# Substitutions in a minibinder against a Thermonema nitric oxide reductase activation protein

The target was the nitric oxide reductase activation protein from Thermonema, or possibly one domain of it: MDIRFYWEQYNSNRPHEVSEATFRSLCLLYPVVYVLTADGKLDLVERHFLKQMEKSSDSGNDLLHLEVLHIAQNRDAYRPLFVDALHDLLQKGDIKADTIFHSMLLAARCSYNDWKNNAIYAQYPAWAEVPVKLLAVFLQASEEKSSLSEAEKQAIVEMMEALTGDATPYAQEIEAADL

The starting design was a 94-residue minibinder: MTFAELKNYDPKSEEDQKKFLALIKELVAGGLEESLTSKNIGVGLNAIFDVRDKVPELKKEILSLLKEALKNPKKYSEKQYYELDNSKFILERN

A model of the two together, with the target as the first chain:
């Protein structure tokens, strides 16, 4: 199915529709949201995003982060939709599975320096500038962690299994990196 | 009056509680659209956490207003809707 089919399904359940560009951004952010909420402390994720919104300027005044809160609040209900939409993006080569995987790792660790130094910005499609900027702000403002919780590791492995059908290489990479 | 005025909200202040309730009532009535920005939506939602955790009678009153308002969510602009819906979700969660 084409990404526009999933975009239309998303909008059918929203009182206010999002643009296709916003929906594509939500697709790329969904795996990051999935891992950030893995420990079940939704309050902490919400307060962090809301704190960043209080600091935002009018030039960064996109309603994307408010829609990200909605996705985080309904993570499990949205999983089939976003996994299916991500399959389409992967099949068409709009993004690589490894990019999604590394984005989840860097987000869970809040590792802005690794994000920047690994040129992960260049691994995203050109249309993904807005979600990449949102993630960069989150990483820069957060305290970096040296390791991942078991819930975070499990969330990454679950997401990669859903997206690729075989999480084994990603689980091995997490283990080899001693995360 | 706008949600920006809640930046230093004191949940124990009856005056601030009345101000917050008045803002919610104005929002539910379809007001505040011109004053809502991403910034002051964030201020308002952060204050909702304090109401949820510290002011149970105000929590009950605001939640009642939000539940009624959200029976017709298309009445509201996108920014109004986000303030209403996120406030309801936060207040309902322990």
């Amino acid at each position: 199915m084409d990404i526009r089919f999933y975009w239309e399904q998303y909008n059918s359940n929203r009182p206010h529709e999002v643009s296709e560009a916003t929906f594509r951004s939500l697709c790329l952010l969904y795996p990051v949201v999935y891992v950030l909420t893995a420990d079940g402390k939704l309050d902490l994720v919400e307060r962090h995003f809301l704190k960043q919104m209080e600091k935002s300027s009018d030039s960064g005044n996109d309603l994307l982060h408010l829609e990200v809160l909605h996705i985080a609040q309904n993570r499990d209900a949205y999983r089939p939709l976003f996994v299916d939409a991500l399959h389409d993006l992967l099949q068409k080569g709009d993004i690589k599975a490894d990019t999604i995987f590394h984005s989840m790792l860097l987000a869970a660790r809040c590792s802005y320096n690794d994000w920047k130094n690994n040129a992960i910005y260049a691994q995203y499609p050109a249309w993904a500038e807005v979600p990449v900027k949102l993630l960069a702000v989150f990483l820069q403002a957060s305290e970096e962690k040296s390791s991942l919780s078991e819930a975070e590791k499990q969330a990454i492995v679950e997401m990669m299994e859903a997206l690729t059908g075989d999480a084994t290489p990603y689980a091995q990479e997490i283990e080899a990196a001693d995360l | 009056m706008t949600f920006a005025e809640l930046k230093n909200y004191d949940p124990k202040s009856e005056e601030d509680q009345k101000k917050f309730l008045a803002l919610i009532k104005e929002l539910v009535a379809g007001g505040l659209e011109e004053s809502l920005t991403s910034k002051n939506i964030g201020v308002g939602l952060n204050a909702i956490f304090d109401v949820r955790d510290k002011v149970p009678e105000l929590k009950k009153e605001i939640l009642s207003l939000l539940k009624e308002a959200l029976k017709n969510p298309k009445k509201y602009s996108e920014k109004q809707y986000y303030e209403l819906d996120n406030s309801k979700f936060i207040l309902e969660r322990n």

The site on the target comprised a loop running from Arg14 to Glu17, a helical stretch from Leu42 to Glu54, and a segment from Asp62 to Gln73. The binder faced it mainly with helices 2 and 4. All structures and binding effects described here were inferred by computation, and none was observed experimentally.

## 1. Position 78

The design with lysine in place of Glu78 was predicted to associate with the target more readily than the starting design. In helix 4, the glutamate had rested against target His16 and Leu63. Lysine kept the His16 contact and hydrogen-bonded to the backbone of target Glu17, plausibly because its amino group can serve as a donor. The substitution was carried forward.

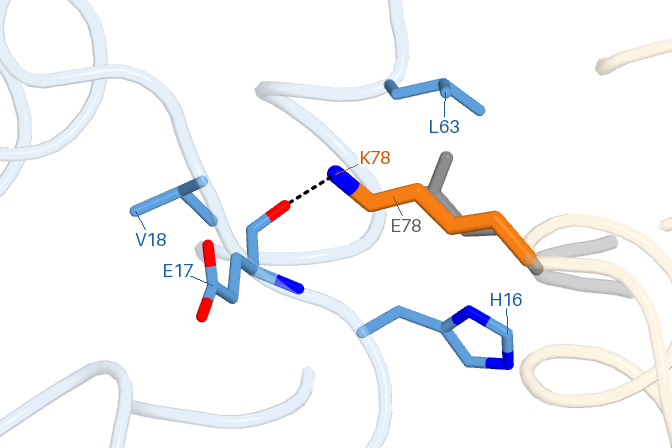
Lysine in place of Glu78 near target His16, Glu17 and Leu63, with the old side chain gray, the new one orange and target residues blue. In every panel, a dashed line is a polar contact in that particular model; the text goes by what most predictions agree on, which may be fewer bonds.

## 2. Position 45

There was reason to expect weaker binding with methionine in place of Leu45. Both side chains met target Leu50 from helix 2, but the variant lost binder Phe49's contact with that leucine and polar links to target Arg47 and Glu54. The longer, more flexible methionine may have unsettled its neighbours, and it was discarded.

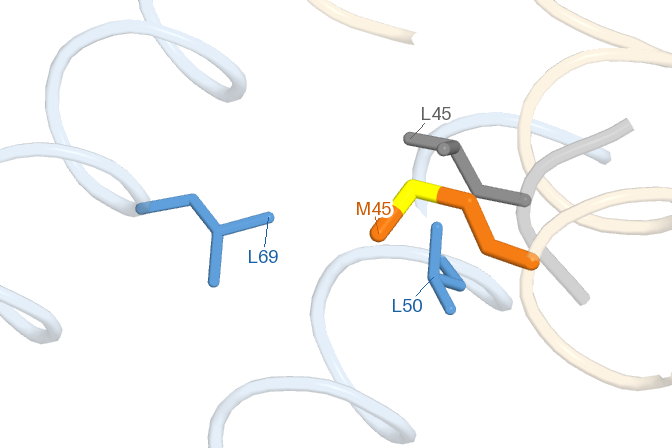
Methionine in place of Leu45, with target Leu50 and Leu69.

## 3. Position 52

Glutamate in place of Arg52 yielded a binder predicted to grip far less firmly than the best design so far. The helix 2 arginine had formed a salt bridge with target Asp43, despite lying near target Arg47. The variant could not be placed reliably, but reversing the charge probably turned attraction to Asp43 into repulsion. Arginine was retained.

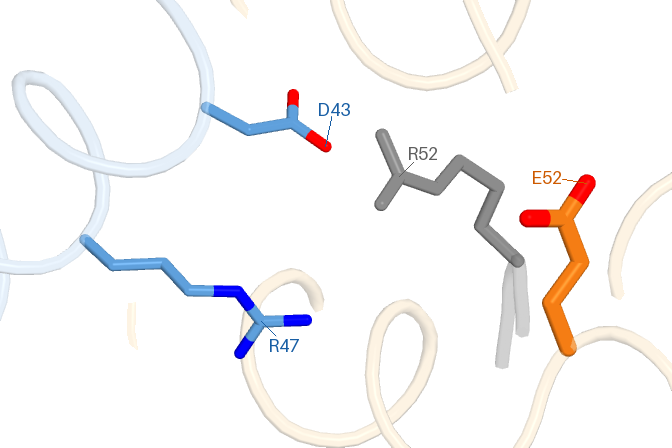
Glutamate in place of Arg52, overlaid on the earlier pose beside target Asp43 and Arg47.

## 4. Position 77

With glutamine in place of Ser77, the modelled binder associated far less readily. This loop serine had only grazed target His16, and the variant had no dependable bound structure, so contacts left the result unexplained. Serine, which may help shape the entry to helix 4, was kept.

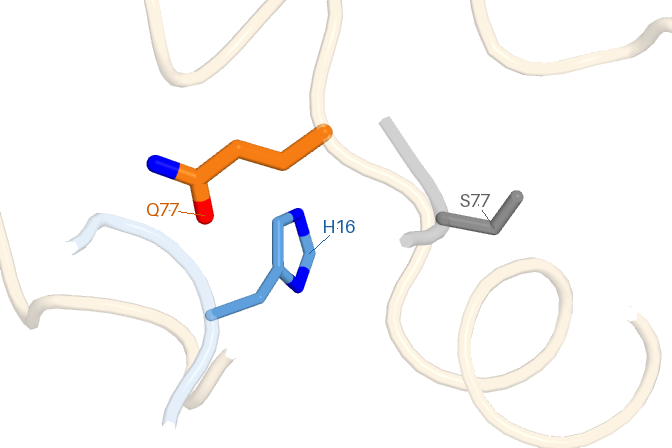
Glutamine in place of Ser77, overlaid on the earlier pose beside target His16.

## 5. Positions 40, 42, 66 and 85

Aspartate in place of Asn40, valine in place of Gly42, valine in place of Leu66 and glutamate in place of Asp85 together gave reason to expect stronger binding. In helix 2, Val42 supplied a hydrophobic side chain against target Leu50 and Met53, which glycine had scarcely reached. In helix 4, the longer Glu85 formed a salt bridge with target Arg14 and a hydrogen bond with target His70.

Binder positions 40 and 66 had no lasting target contact before or after. Elsewhere, binder Lys39 gained hydrogen bonds to the target backbone, while Lys78 lost its own. No substitution could be credited individually, and all four were carried forward.

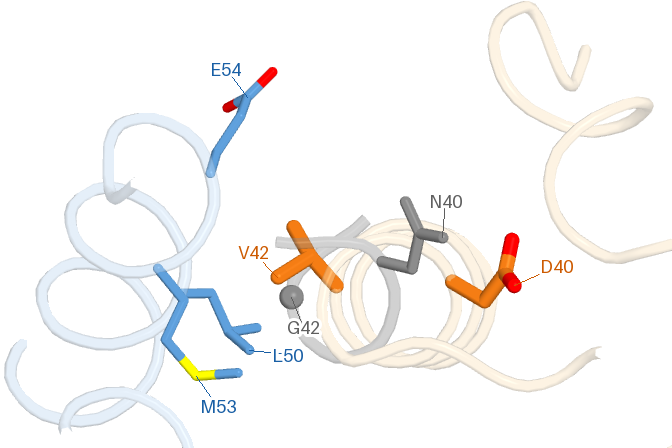
Valine in place of Gly42 and aspartate in place of Asn40, with target Leu50, Met53 and Glu54.

## 6. Position 14

Lysine in place of Glu14 produced a binder expected to grip about as firmly as the best design so far. Neither residue engaged the target from helix 1, which probably made the charge reversal unimportant. It was not adopted.

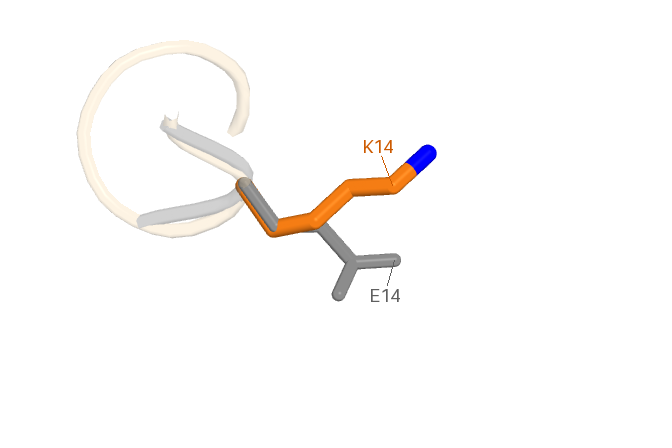
Lysine in place of Glu14, with no target residue near enough to draw.

## 7. Position 1

The design with glutamate in place of Met1 was computed to associate about as readily as the best design so far. The binder's first residue made no persistent target contact in either form. Binder Lys78 regained its hydrogen bond and Lys39 lost its bonds, with no evident net effect. Methionine stayed.

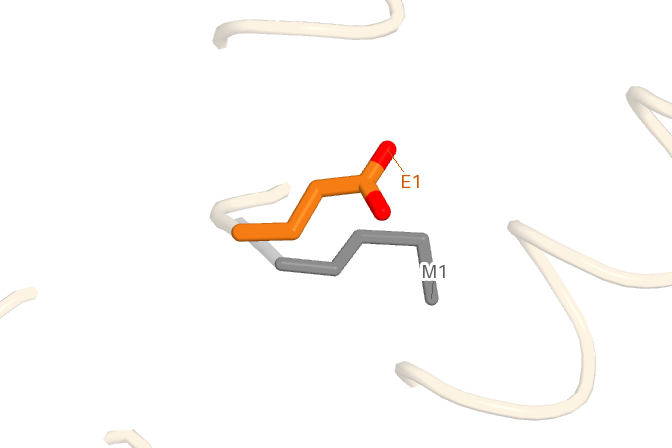
Glutamate in place of Met1, with no target residue within drawing range.

## 8. Position 89

Leucine in place of Phe89 was expected to weaken binding. The ring had lain against target Gln73 and Asn74 from helix 4, whereas leucine reached only Gln73. Whether that loss caused the decline was unclear, and the substitution was set aside.

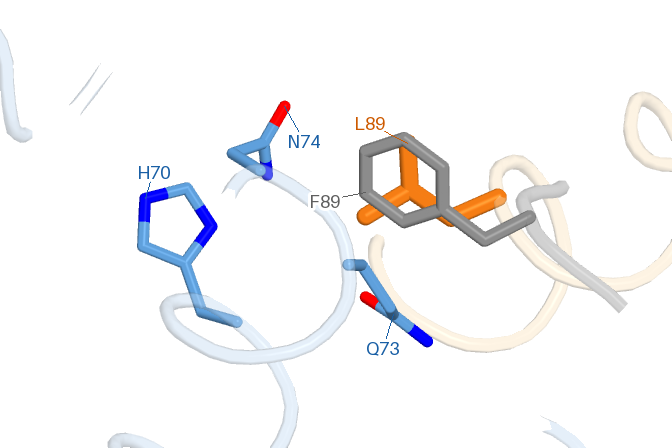
Leucine in place of Phe89, with target His70, Gln73 and Asn74.

## 9. Position 81

Lysine in place of Tyr81 gave a binder with a far looser predicted grip. The helix 4 tyrosine had packed against target Pro15 and His16 and hydrogen-bonded to target Arg14. Lysine merely brushed Pro15, and binder Pro73, Lys74 and Tyr76 also lost their contacts with this target loop. The ring therefore seemed to anchor the whole patch, and it was kept.

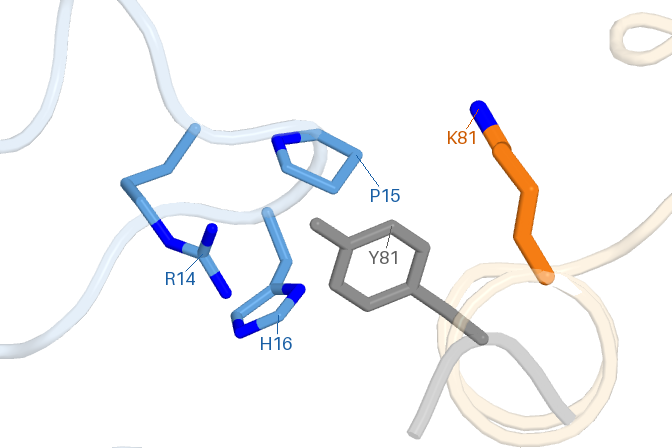
Lysine in place of Tyr81, with target Arg14, Pro15 and His16.

## 10. Position 49

The variant with isoleucine in place of Phe49 was predicted to associate far less readily. From helix 2, phenylalanine had covered target Asp43, Glu46, Arg47 and Leu50, while isoleucine touched only Arg47. Hydrophobicity alone appeared insufficient without the ring's breadth, and phenylalanine remained.

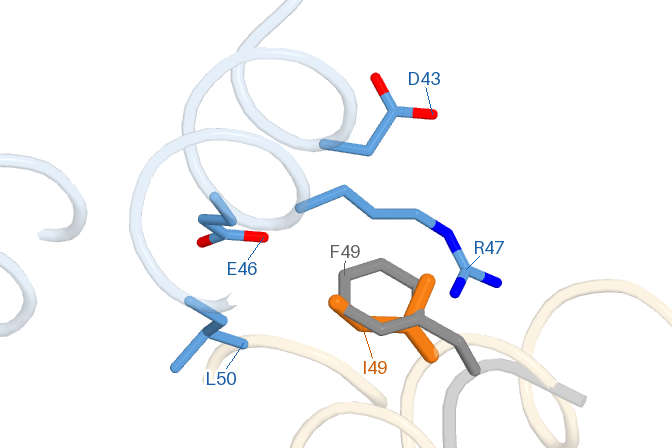
Isoleucine in place of Phe49, with target Asp43, Glu46, Arg47 and Leu50.

## 11. Positions 46, 49, 78 and 82

With alanine in place of Asn46, isoleucine in place of Phe49, arginine in place of Lys78 and serine in place of Tyr82, there was reason to expect much weaker binding. Position 46 remained marginal, and Arg78 kept lysine's contacts while bonding to the backbone of target Glu17. Ile49 again reached only target Arg47. Ser82 retained target Leu66 but lost the tyrosine's contacts with target Leu63 and Glu67.

Since Ile49 alone had caused a large predicted loss, the cost of Ser82 could not be separated. The set was discarded.

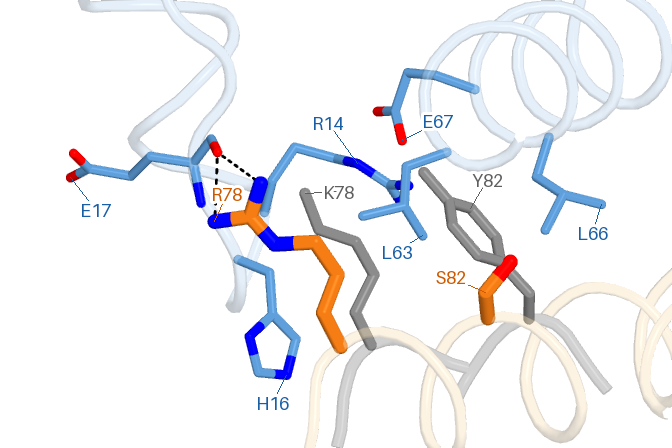
Arginine in place of Lys78 and serine in place of Tyr82, with target Arg14, His16, Glu17, Leu63, Leu66 and Glu67.

## 12. Position 39

Histidine in place of Lys39 left the modelled grip about as firm as before. The helix 2 lysine had touched target Glu54 and hydrogen-bonded to the backbone of target Met53 and Ser56. Histidine kept none of these contacts, suggesting that they contributed little. It was not taken forward.

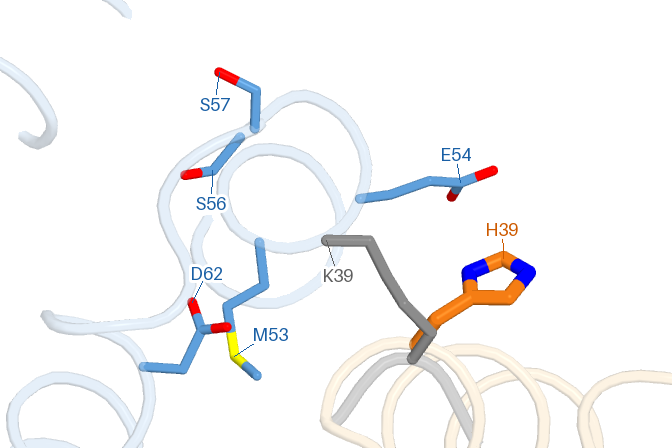
Histidine in place of Lys39, with target Met53, Glu54, Ser56, Ser57 and Asp62.

## 13. Positions 39, 73, 79 and 93

The design with arginine in place of Lys39, serine in place of Pro73, glutamate in place of Lys79 and asparagine in place of Arg93 was computed to associate far less readily. No trustworthy complex emerged. Previously, binder Pro73 had met target Pro15, Lys79 had met target Leu63, and Arg93 had formed salt bridges with target Asp43 and Glu46. Losing positive charge against this acidic surface was a plausible but untested cause, and all four substitutions were dropped.

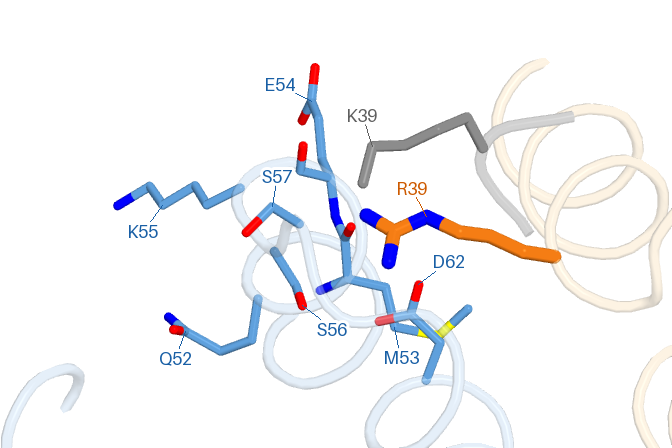
Arginine in place of Lys39, overlaid on the earlier pose near target Met53, Glu54, Ser56 and Asp62.

## 14. Position 89

Lysine in place of Phe89 was expected to make binding neither appreciably stronger nor weaker. Like leucine, it touched target Gln73 but not Asn74, so the ring appeared dispensable. Binder Ser38 also exchanged a contact with target Asp62 for a hydrogen bond to target Asp58. The best design so far stood.

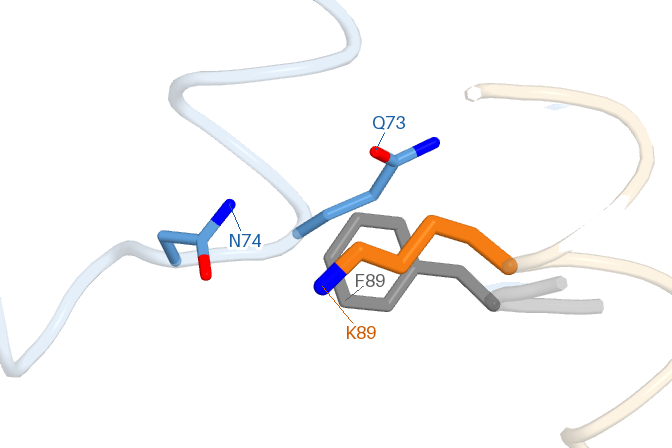
Lysine in place of Phe89, with target Gln73 and Asn74.

## 15. Positions 55, 83, 86 and 89

Asparagine in place of Val55, valine in place of Glu83, tyrosine in place of Asn86 and glutamine in place of Phe89 yielded a binder predicted to grip less firmly. Binder positions 55 and 83 stayed out of steady contact, and Gln89 reached only target Gln73. Tyr86 traded a hydrogen bond to Gln73 for broad packing on target Leu66, Leu69, His70 and Gln73, with hydrogen bonds to the target backbone. These added contacts did not account for the decline, and the set was not kept.

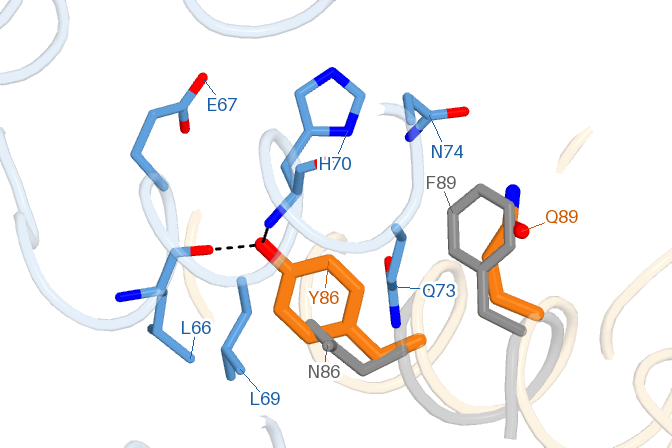
Tyrosine in place of Asn86 and glutamine in place of Phe89, with target Leu66, Leu69, His70 and Gln73.

## 16. Position 89

With valine in place of Phe89, the binder was predicted to associate more readily than the best design so far. Valine touched only target Gln73, and binder Lys78 regained its bond to the backbone of target Glu17. Both features had also appeared with leucine and lysine, so the contacts did not explain the gain. A compact side chain may simply have fitted better. Valine was carried forward.

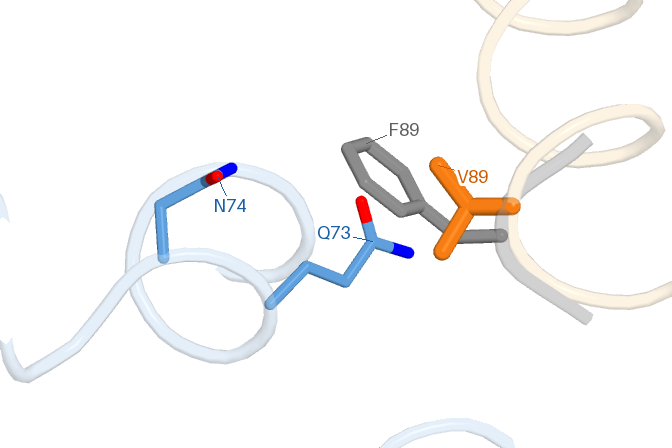
Valine in place of Phe89, with target Gln73 and Asn74.

## The resulting design and the target's preferences

The best design overall carried Asp40, Val42, Val66, Lys78, Glu85 and Val89. Its interface was modelled with confidence, and its predicted binding was far stronger than that of the starting design.

Its sequence was: MTFAELKNYDPKSEEDQKKFLALIKELVAGGLEESLTSKDIVVGLNAIFDVRDKVPELKKEILSLVKEALKNPKKYSKKQYYELENSKVILERN

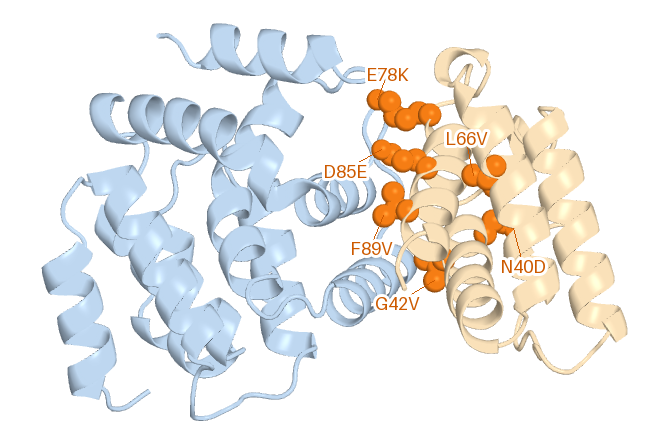
The final complex, with the target pale blue, the binder pale orange and the side chains that differ from the start as orange spheres.

The predictions favored an interface carried by broad aromatic side chains at binder position 49, across the target's Asp43 to Arg47 stretch, and position 81, against target Pro15 and His16. They also favored positive charge at position 52, opposite target Asp43, and at position 78, beside target Glu17. Leucine suited position 45 and valine position 89.

Hydrophobic Val42 against target Leu50 and Met53, and acidic Glu85 beside target Arg14 and His70, were supported only as part of a group. Binder Tyr82 and Arg93 held their contacts in the final model, but neither was tested alone.

The predictions argued against removing the rings at binder positions 49 and 81, reversing the charge at 52, or introducing methionine at 45, glutamine at 77 or leucine at 89. The substitutions tried singly at positions 1, 14 and 39 made little difference, and additional contacts did not in themselves ensure stronger predicted binding.